Substitutions in a minibinder against L-threonylcarbamoyladenylate synthase

Target, from an unclassified Mycoplasmatota organism, possibly one domain of the enzyme: MMYEGDLIILPTDTVYGLAAKLYDEKALDKIYKIKGKKQSKQIPVLISSVDQLKDICIMSKFSLELMKKYWPGALTMVLKTTPEYFEKTKEETLAVRMPKHPVALKLLDTYGPLKVTSLTDEEGKPIESIRLIEKNFKAKVKDIYPQGHIPKSDISSTVIDLTSRSIKLIRKGEITLEDIEAFKDSLKR

Starting binder, 65 residues: MSFREETIERARRAIEEYRNNPGPEADEAGFEFFDYYDKLRERGYEAEALELYREFHRAYREKYR

The two are predicted to dock like this:
């Protein structure tokens, strides 16, 4: 059970994440305090199913096709929010991803969408050692979920912005802008 | 017609195009709607913009029910 203000650390198909419930302002404030100036960007939302986005984001035909092709996987999409989400949070856009990791998907099924930021050291490098994570965060979080024996990528997800006509690459990853543009062209026919 | 009235009318026309067209044309109509939505907000017409956003969202829900 995650109560108000609770944080968890969970594995993903890329890096470990520090997570709060979607509307939990107390927990989100804790994330910003822990990350400090390293968390200057909006915290993305992870989901276990596309249906979890229906009251949160406006999806397009193209974003739905990208979800079918790349999710679960290492693609993060920035989308416009719904008016209800915007009124509640003041966030006009939202970065969203469905991770390809069974532990993460199970937790997202259990808790619903979570705000999840990468778990990084003072230099901004992903922390990969569960022993270091436990040492540094055990007192700050409710639970720590180890990756175990499940393989992962060392490369963070690709981030694209789909809120304008031109696809904007925000962060490079294994899925390239060229791949995404070629996929878009294949849909036009 | 004033800037406000004209922009609201164009936004509503974009919503109707969004309703009446399939995938790629609907995506373009959505971008067109948000162009007008942004213009209203830049000029301080927040209440009008929010009402249009709710109208768009109803059309969105009908399309992706």
């Amino acid at each position: 059970m995650m109560y108000e203000g609770d944080l968890i650390i969970l594995p993903t198909d890329t890096v470990y994440g520090l997570a709060a419930k979607l509307y939990d302002e107390k927990a989100l404030d804790k994330i910003y305090k822990i990350k400090g100036k390293k968390q200057s960007k909006q915290i993305p939302v992870l989901i276990s199913s596309v249906d979890q986005l229906k009251d949160i984001c406006i999806m397009s035909k193209f974003s739905l096709e990208l979800m079918k092709k790349y999710w679960p996987g290492a693609l993060t999409m920035v989308l416009k929010t719904t008016p209800e989400y915007f009124e509640k949070t003041k966030e006009e856009t939202l970065a969203v991803r469905m991770p390809k990791h069974p532990v993460a998907l199970k937790l997202l099924d259990t808790y619903g969408p979570l705000k999840v930021t990468s778990l990084t050291d003072e230099e901004g490098k992903p922390i990969e050692s569960i022993r270091l994570i436990e040492k540094n965060f055990k007192a700050k979080v409710k639970d720590i979920y180890p990756q175990g024996h499940i393989p992962k990528s060392d490369i963070s997800s690709t981030v694209i912005d789909l809120t304008s006509r031109s696809i904007k690459l925000i962060r490079k990853g294994e899925i390239t802008l060229e791949d995404i543009e070629a996929f878009k062209d294949s849909l036009k026919r | 017609m004033s800037f406000r009235e004209e922009t609201i009318e164009r936004a509503r026309r974009a919503i109707e195009e969004y309703r009446n067209n399939p995938g790629p044309e609907a995506d373009e109509a959505g971008f067109e709607f948000f162009d007008y939505y942004d213009k209203l907000r830049e000029r301080g017409y927040e209440a009008e913009a929010l009402e249009l956003y709710r109208e768009f969202h109803r059309a969105y829900r009908e399309k992706y029910r």

The site spans the target's 57–64 and 80–87 stretches, E92 and the 162–165 loop. Binder helix 2 reaches target S60–F62, K80, E92 and T163–R165, while helix 3 lies along target I58–L64 and T81–E87. Structures and outcomes alike are computed, with no lab measurement behind them. Each step modifies the incumbent, the best design so far.

Step 1. Applied to the starting binder, E32Q, R54S and R61K are predicted to disfavor binding strongly. Serine barely reaches target P83 and loses arginine's salt bridge to target E87, while the shorter lysine drops the bridge to target D55. Position 32 only grazes target R165 either way. The lost charge pairs plausibly explain the decline.

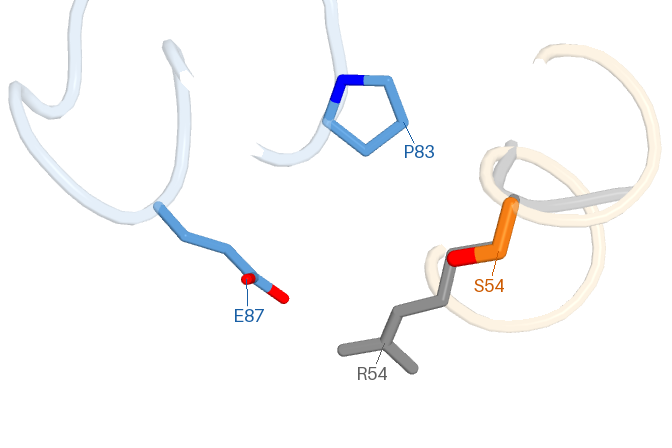
R54S beside target P83 and E87, with the old side chain gray, the new one orange and target residues blue. Only one of the repeated predictions is pictured each time, with dashes for its possible hydrogen bonds; the discussion ignores those that don't recur across predictions.

Step 2. Given F34Y and L50Q, binding is expected to diminish. Tyrosine rests on target K80 as phenylalanine did, but glutamine gives up leucine's packing on target E87, suggesting that position 50 suits a nonpolar group. Binder Y53 also shifts from target T82 to I58.

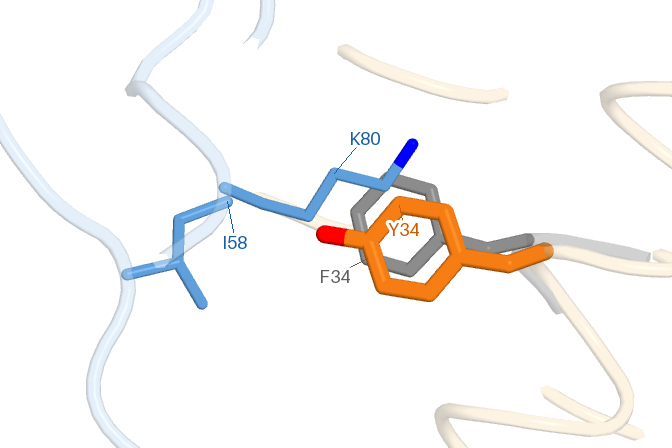
F34Y with target I58 and K80.

Step 3. E28R, F34K and R54Q make the binder a much poorer predicted partner. No reliable pose emerges. The original residues bridge to target R165, pack on K80 and bridge to E87, respectively, so putting positive charges opposite the first two may cause repulsion.

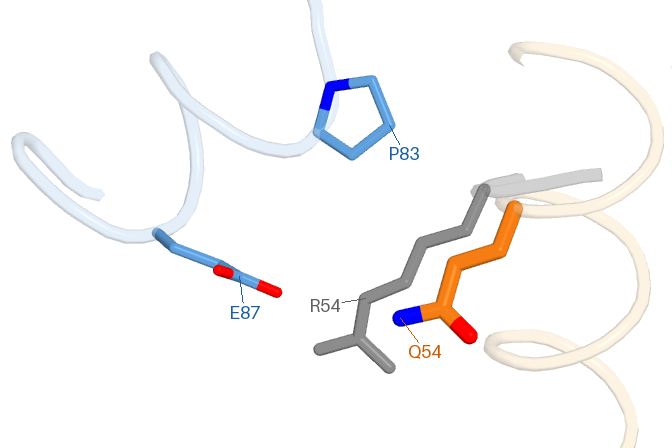
R54Q with target P83 and E87.

Step 4. With E32D and R41Y introduced, predicted affinity holds about steady, and the incumbent stays. Aspartate gains a salt bridge to target R165, while position 41 trades its bridge to target E92 for packing on F86. Binder L50 moves from target E87 to F86, and binder E28 stops packing on R165. Gains and losses may cancel.

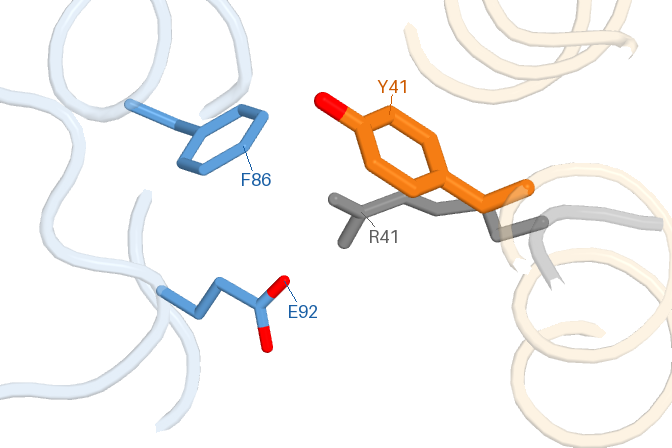
R41Y with target F86 and E92.

Step 5. The complex bearing L50V and F56V is predicted to be far looser, and its pose is uncertain. Both helix 3 side chains shrink, so they may fall short of target E87 and I58, where the originals pack. Valine is also a poor helix former.

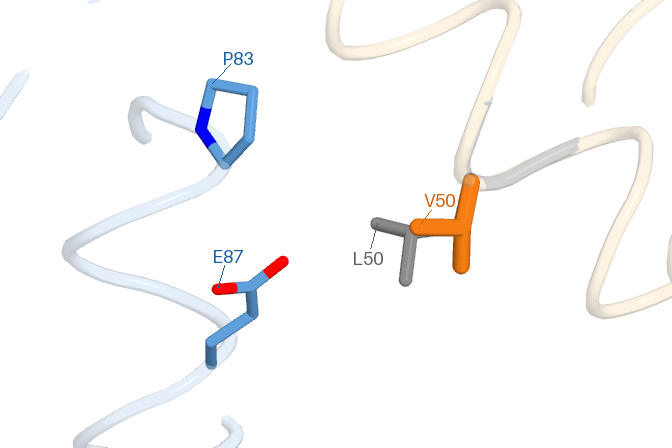
L50V with target P83 and E87.

Step 6. L50F and A59V likely favor complex formation, and both enter the incumbent. Where leucine meets only target E87, phenylalanine covers P83, F86 and E87, a broad patch suited to an aromatic ring. Position 59 makes no lasting contact before or after, and binder Y53 leaves target T82. The ring is the likelier contributor, though it is not tested alone.

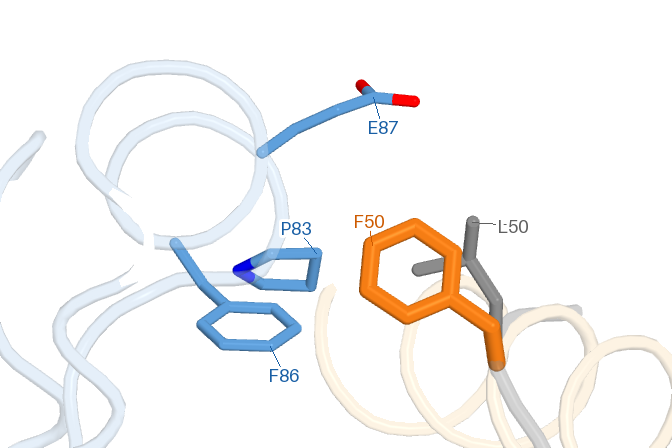
L50F with target P83, F86 and E87.

Step 7. Applied to this new incumbent, E28D and H57W are predicted to disfavor binding. The shorter aspartate loses its packing and salt bridge with target R165. Tryptophan adds target I58 to histidine's contacts with T82 and P83, but binder Y60 loses a hydrogen bond to the target C57 backbone, and binder R61 its bridge to target D55. The larger ring may unsettle its neighbors.

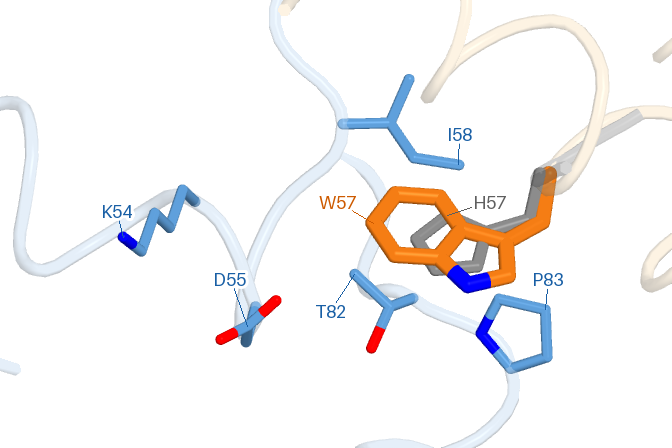
H57W with target K54, D55, I58, T82 and P83.

Step 8. Given F34I and H57W, expected binding is greatly diminished. Isoleucine still touches target K80, now joined by binder Y53, and tryptophan adds a hydrogen bond to target E84. Yet the Y60 and R61 links break again, and binder Y64 lifts off target L64. The new contacts apparently cannot compensate.

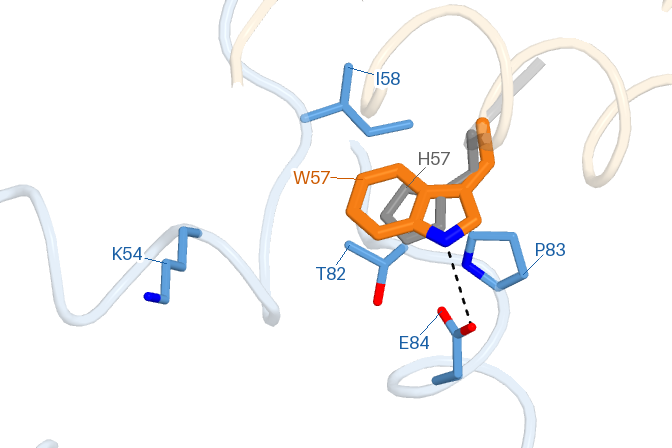
H57W with target K54, I58, T82, P83 and E84.

Step 9. E46H, H57W and Y64F make the binder bind much worse in the predictions. Position 46 stays off the target. Phenylalanine keeps the packing on target L64 but lacks the hydroxyl that bonds to the target K61 backbone. Tryptophan again comes with the Y60 and R61 losses.

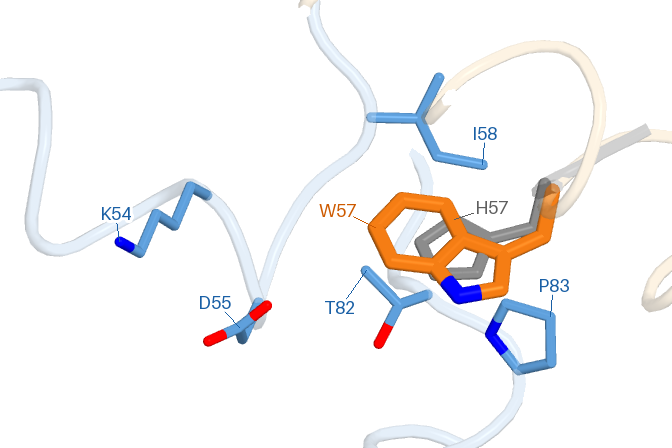
H57W with target K54, D55, I58, T82 and P83.

Step 10. With F34I, H57W and Y64F introduced, predicted affinity falls sharply. Target K80 and L64 remain in contact, but the binder's polar links to target D55, C57 and K61 go. Step 8 already fares badly with Y64 retained, so the hydroxyl's share is unclear.

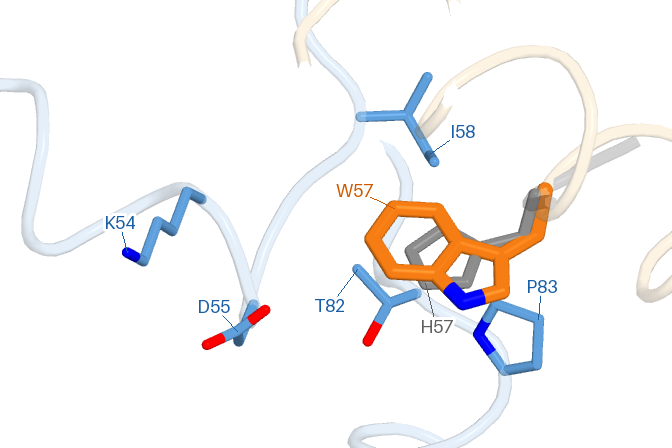
H57W with target K54, D55, I58, T82 and P83.

Step 11. The complex bearing E25D, F34I and H57W is likely far looser than the incumbent's. Neither acid at position 25 engages the target, and the losses match step 8. Every W57 variant loses the same Y60 and R61 links, which implicates tryptophan's bulk without isolating it.

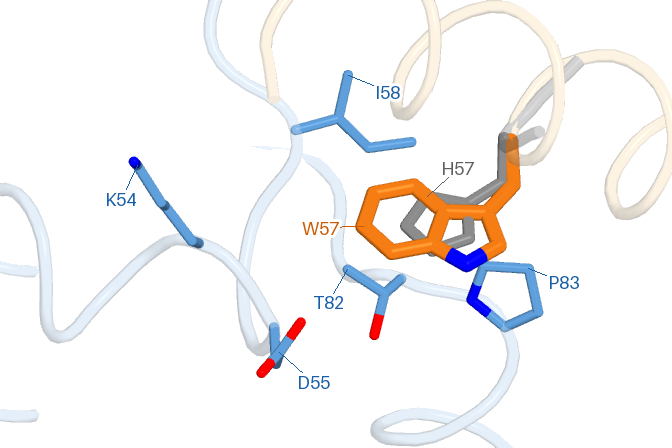
H57W with target K54, D55, I58, T82 and P83.

Step 12. F34Y, F56I and R61I likely disfavor complex formation by a wide margin. Tyrosine stays on target K80, but I56 no longer reaches target I58, and uncharged I61 cannot pair with target D55. Binder Y60 also loses its bond to target C57. Helix 3 probably needs the longer side chains here.

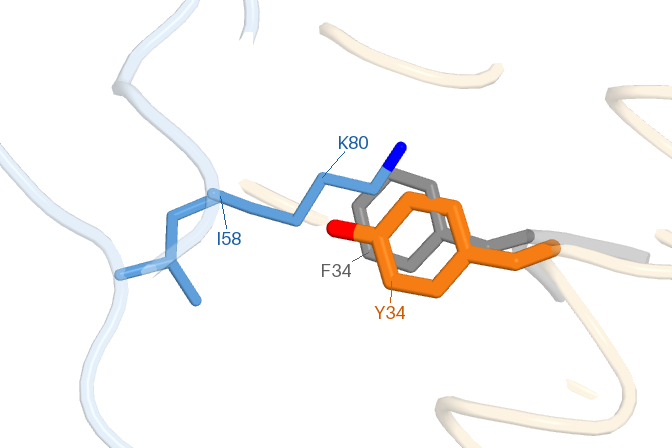
F34Y with target I58 and K80.

Step 13. Applied together, E32Y and Y53L are predicted to disfavor binding. Position 32 still only brushes target R165. Leucine keeps target P83 but loses I58 and cannot hydrogen bond to the T81 backbone, a plausible cost. Binder D38 gains a bridge to target K80 while nearing the like-charged E92, and binder Y60 releases target C57.

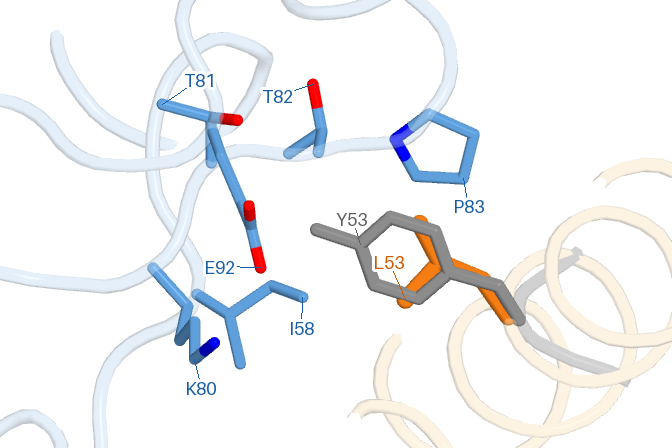
Y53L with target I58, K80, T81, T82, P83 and E92.

Step 14. Given E28D, D35F and Y53K, binding is expected to improve, and all three join the incumbent. Lysine leaves target I58 but preserves the T81 backbone bond, lays its chain on T82 and P83, and adds a salt bridge to E92. D28 bridges to target R165 this time, perhaps because F35 abandons that partner. Binder F34 gains target I58, and binder Y37 packs on and hydrogen bonds to target E92. The links from binder R54 to target E87 and binder Y60 to target C57 go. Lysine's fit is a plausible cause, but credit cannot be divided.

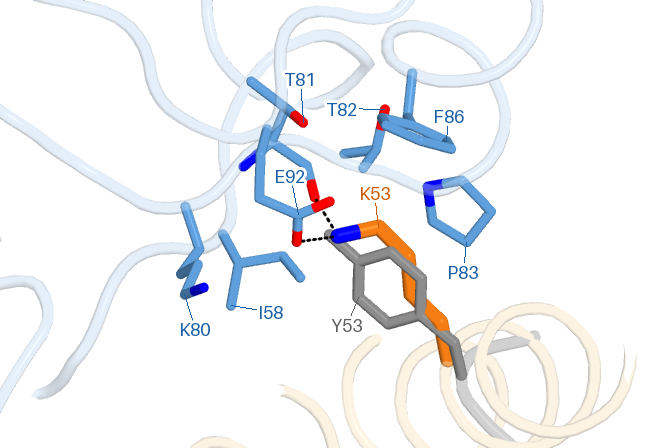
Y53K with target I58, K80, T81, T82, P83, F86 and E92.

Step 15. F31I, F34Y and R54E make predicted binding much worse, with no dependable pose. In the incumbent, F31 covers target T163–R165, F34 meets target I58 and K80, and R54 rests on target P83. Losing the ring at 31, or placing an acid near target E87, could be responsible.

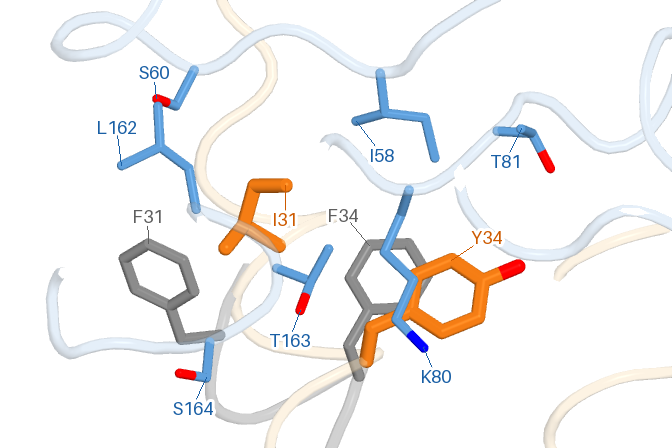
F31I and F34Y with target I58, S60, K80, T81, L162, T163 and S164.

Step 16. With D27Y and F50R introduced, predicted affinity drops steeply and the binder shifts. Tyrosine packs on target M59, S60 and L64 but loses aspartate's bonds to the K61 and F62 backbone. Arginine abandons the target P83, F86 and E87 patch. Binder D28 moves from target R165 to K61, and binder Y37 leaves target E92. Two anchors seem to go at once.

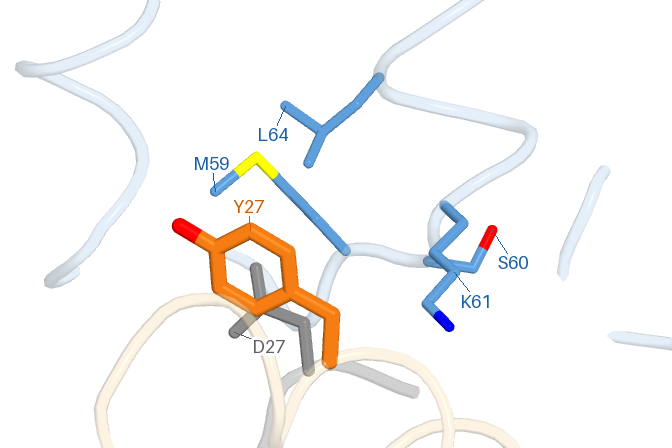
D27Y with target M59, S60, K61 and L64, the old binder laid onto the new pose.

Step 17. The complex bearing D27N, F56Y and Y60I is likely far looser, and its geometry is unresolved. Asparagine may accept bonds from the target K61 and F62 backbone less well than aspartate. Y56 brings a hydroxyl near nonpolar target I58, while I60 removes a tyrosine that packs on target I58 and M59 and bonds to the M59 backbone.

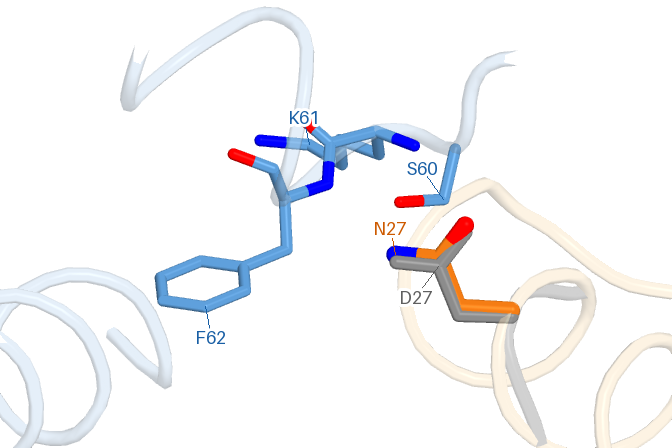
D27N with target S60, K61 and F62, the variant laid onto the earlier design's pose.

Step 18. D28P, D38S and K53V likely disfavor complex formation strongly. Proline and serine lose the salt bridges to target R165 and K80, and proline may distort helix 2. Valine retains only target P83, giving up T81, T82 and E92. The loss of these polar links probably dominates.

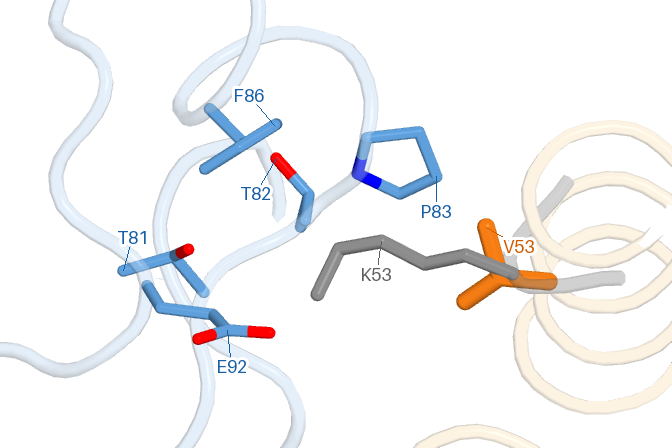
K53V with target T81, T82, P83, F86 and E92.

The best design comes from step 14 and carries E28D, D35F, L50F, Y53K and A59V. It has a confidently modelled interface and is predicted to bind better than the start.

Final binder: MSFREETIERARRAIEEYRNNPGPEADDAGFEFFFYYDKLRERGYEAEAFELKREFHRVYREKYR

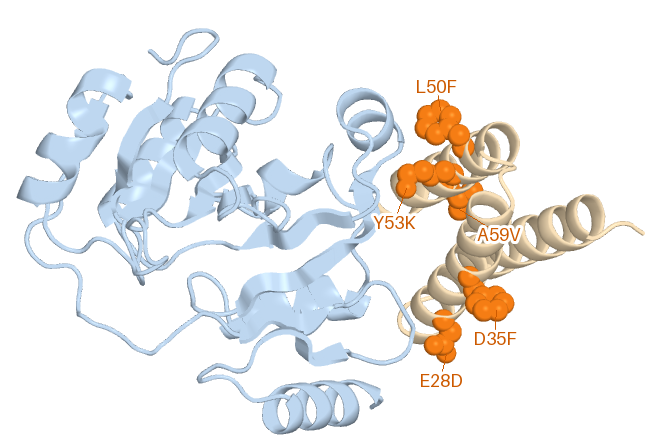
The final complex, with the target pale blue, the binder pale orange and side chains changed from the start as orange spheres.

The predictions favor aromatic packing framed by well-placed polar groups, though every position is judged in combination with others. On binder helix 2, they favor aspartate at 27 for the target K61 and F62 backbone, acids at 28 and 38 for target R165 and K80, and phenylalanines at 31 and 34 for target T163–R165 and I58/K80. Binder Y37 and R41 engage target E92.

On helix 3, they favor phenylalanine at 50 over target P83, F86 and E87, and a long hydrogen-bond donor at 53, with lysine reaching both target T81 and E92. Binder F56 and Y60 cover target I58, R54 and H57 rest on target P83, and Y64 bonds to the target K61 backbone.

The predictions argue against tryptophan at 57, small or polar residues at 50, aliphatic residues at 31, 34, 53, 56 or 60, replacing D27 or R54, and positive charges facing target K80 or R165.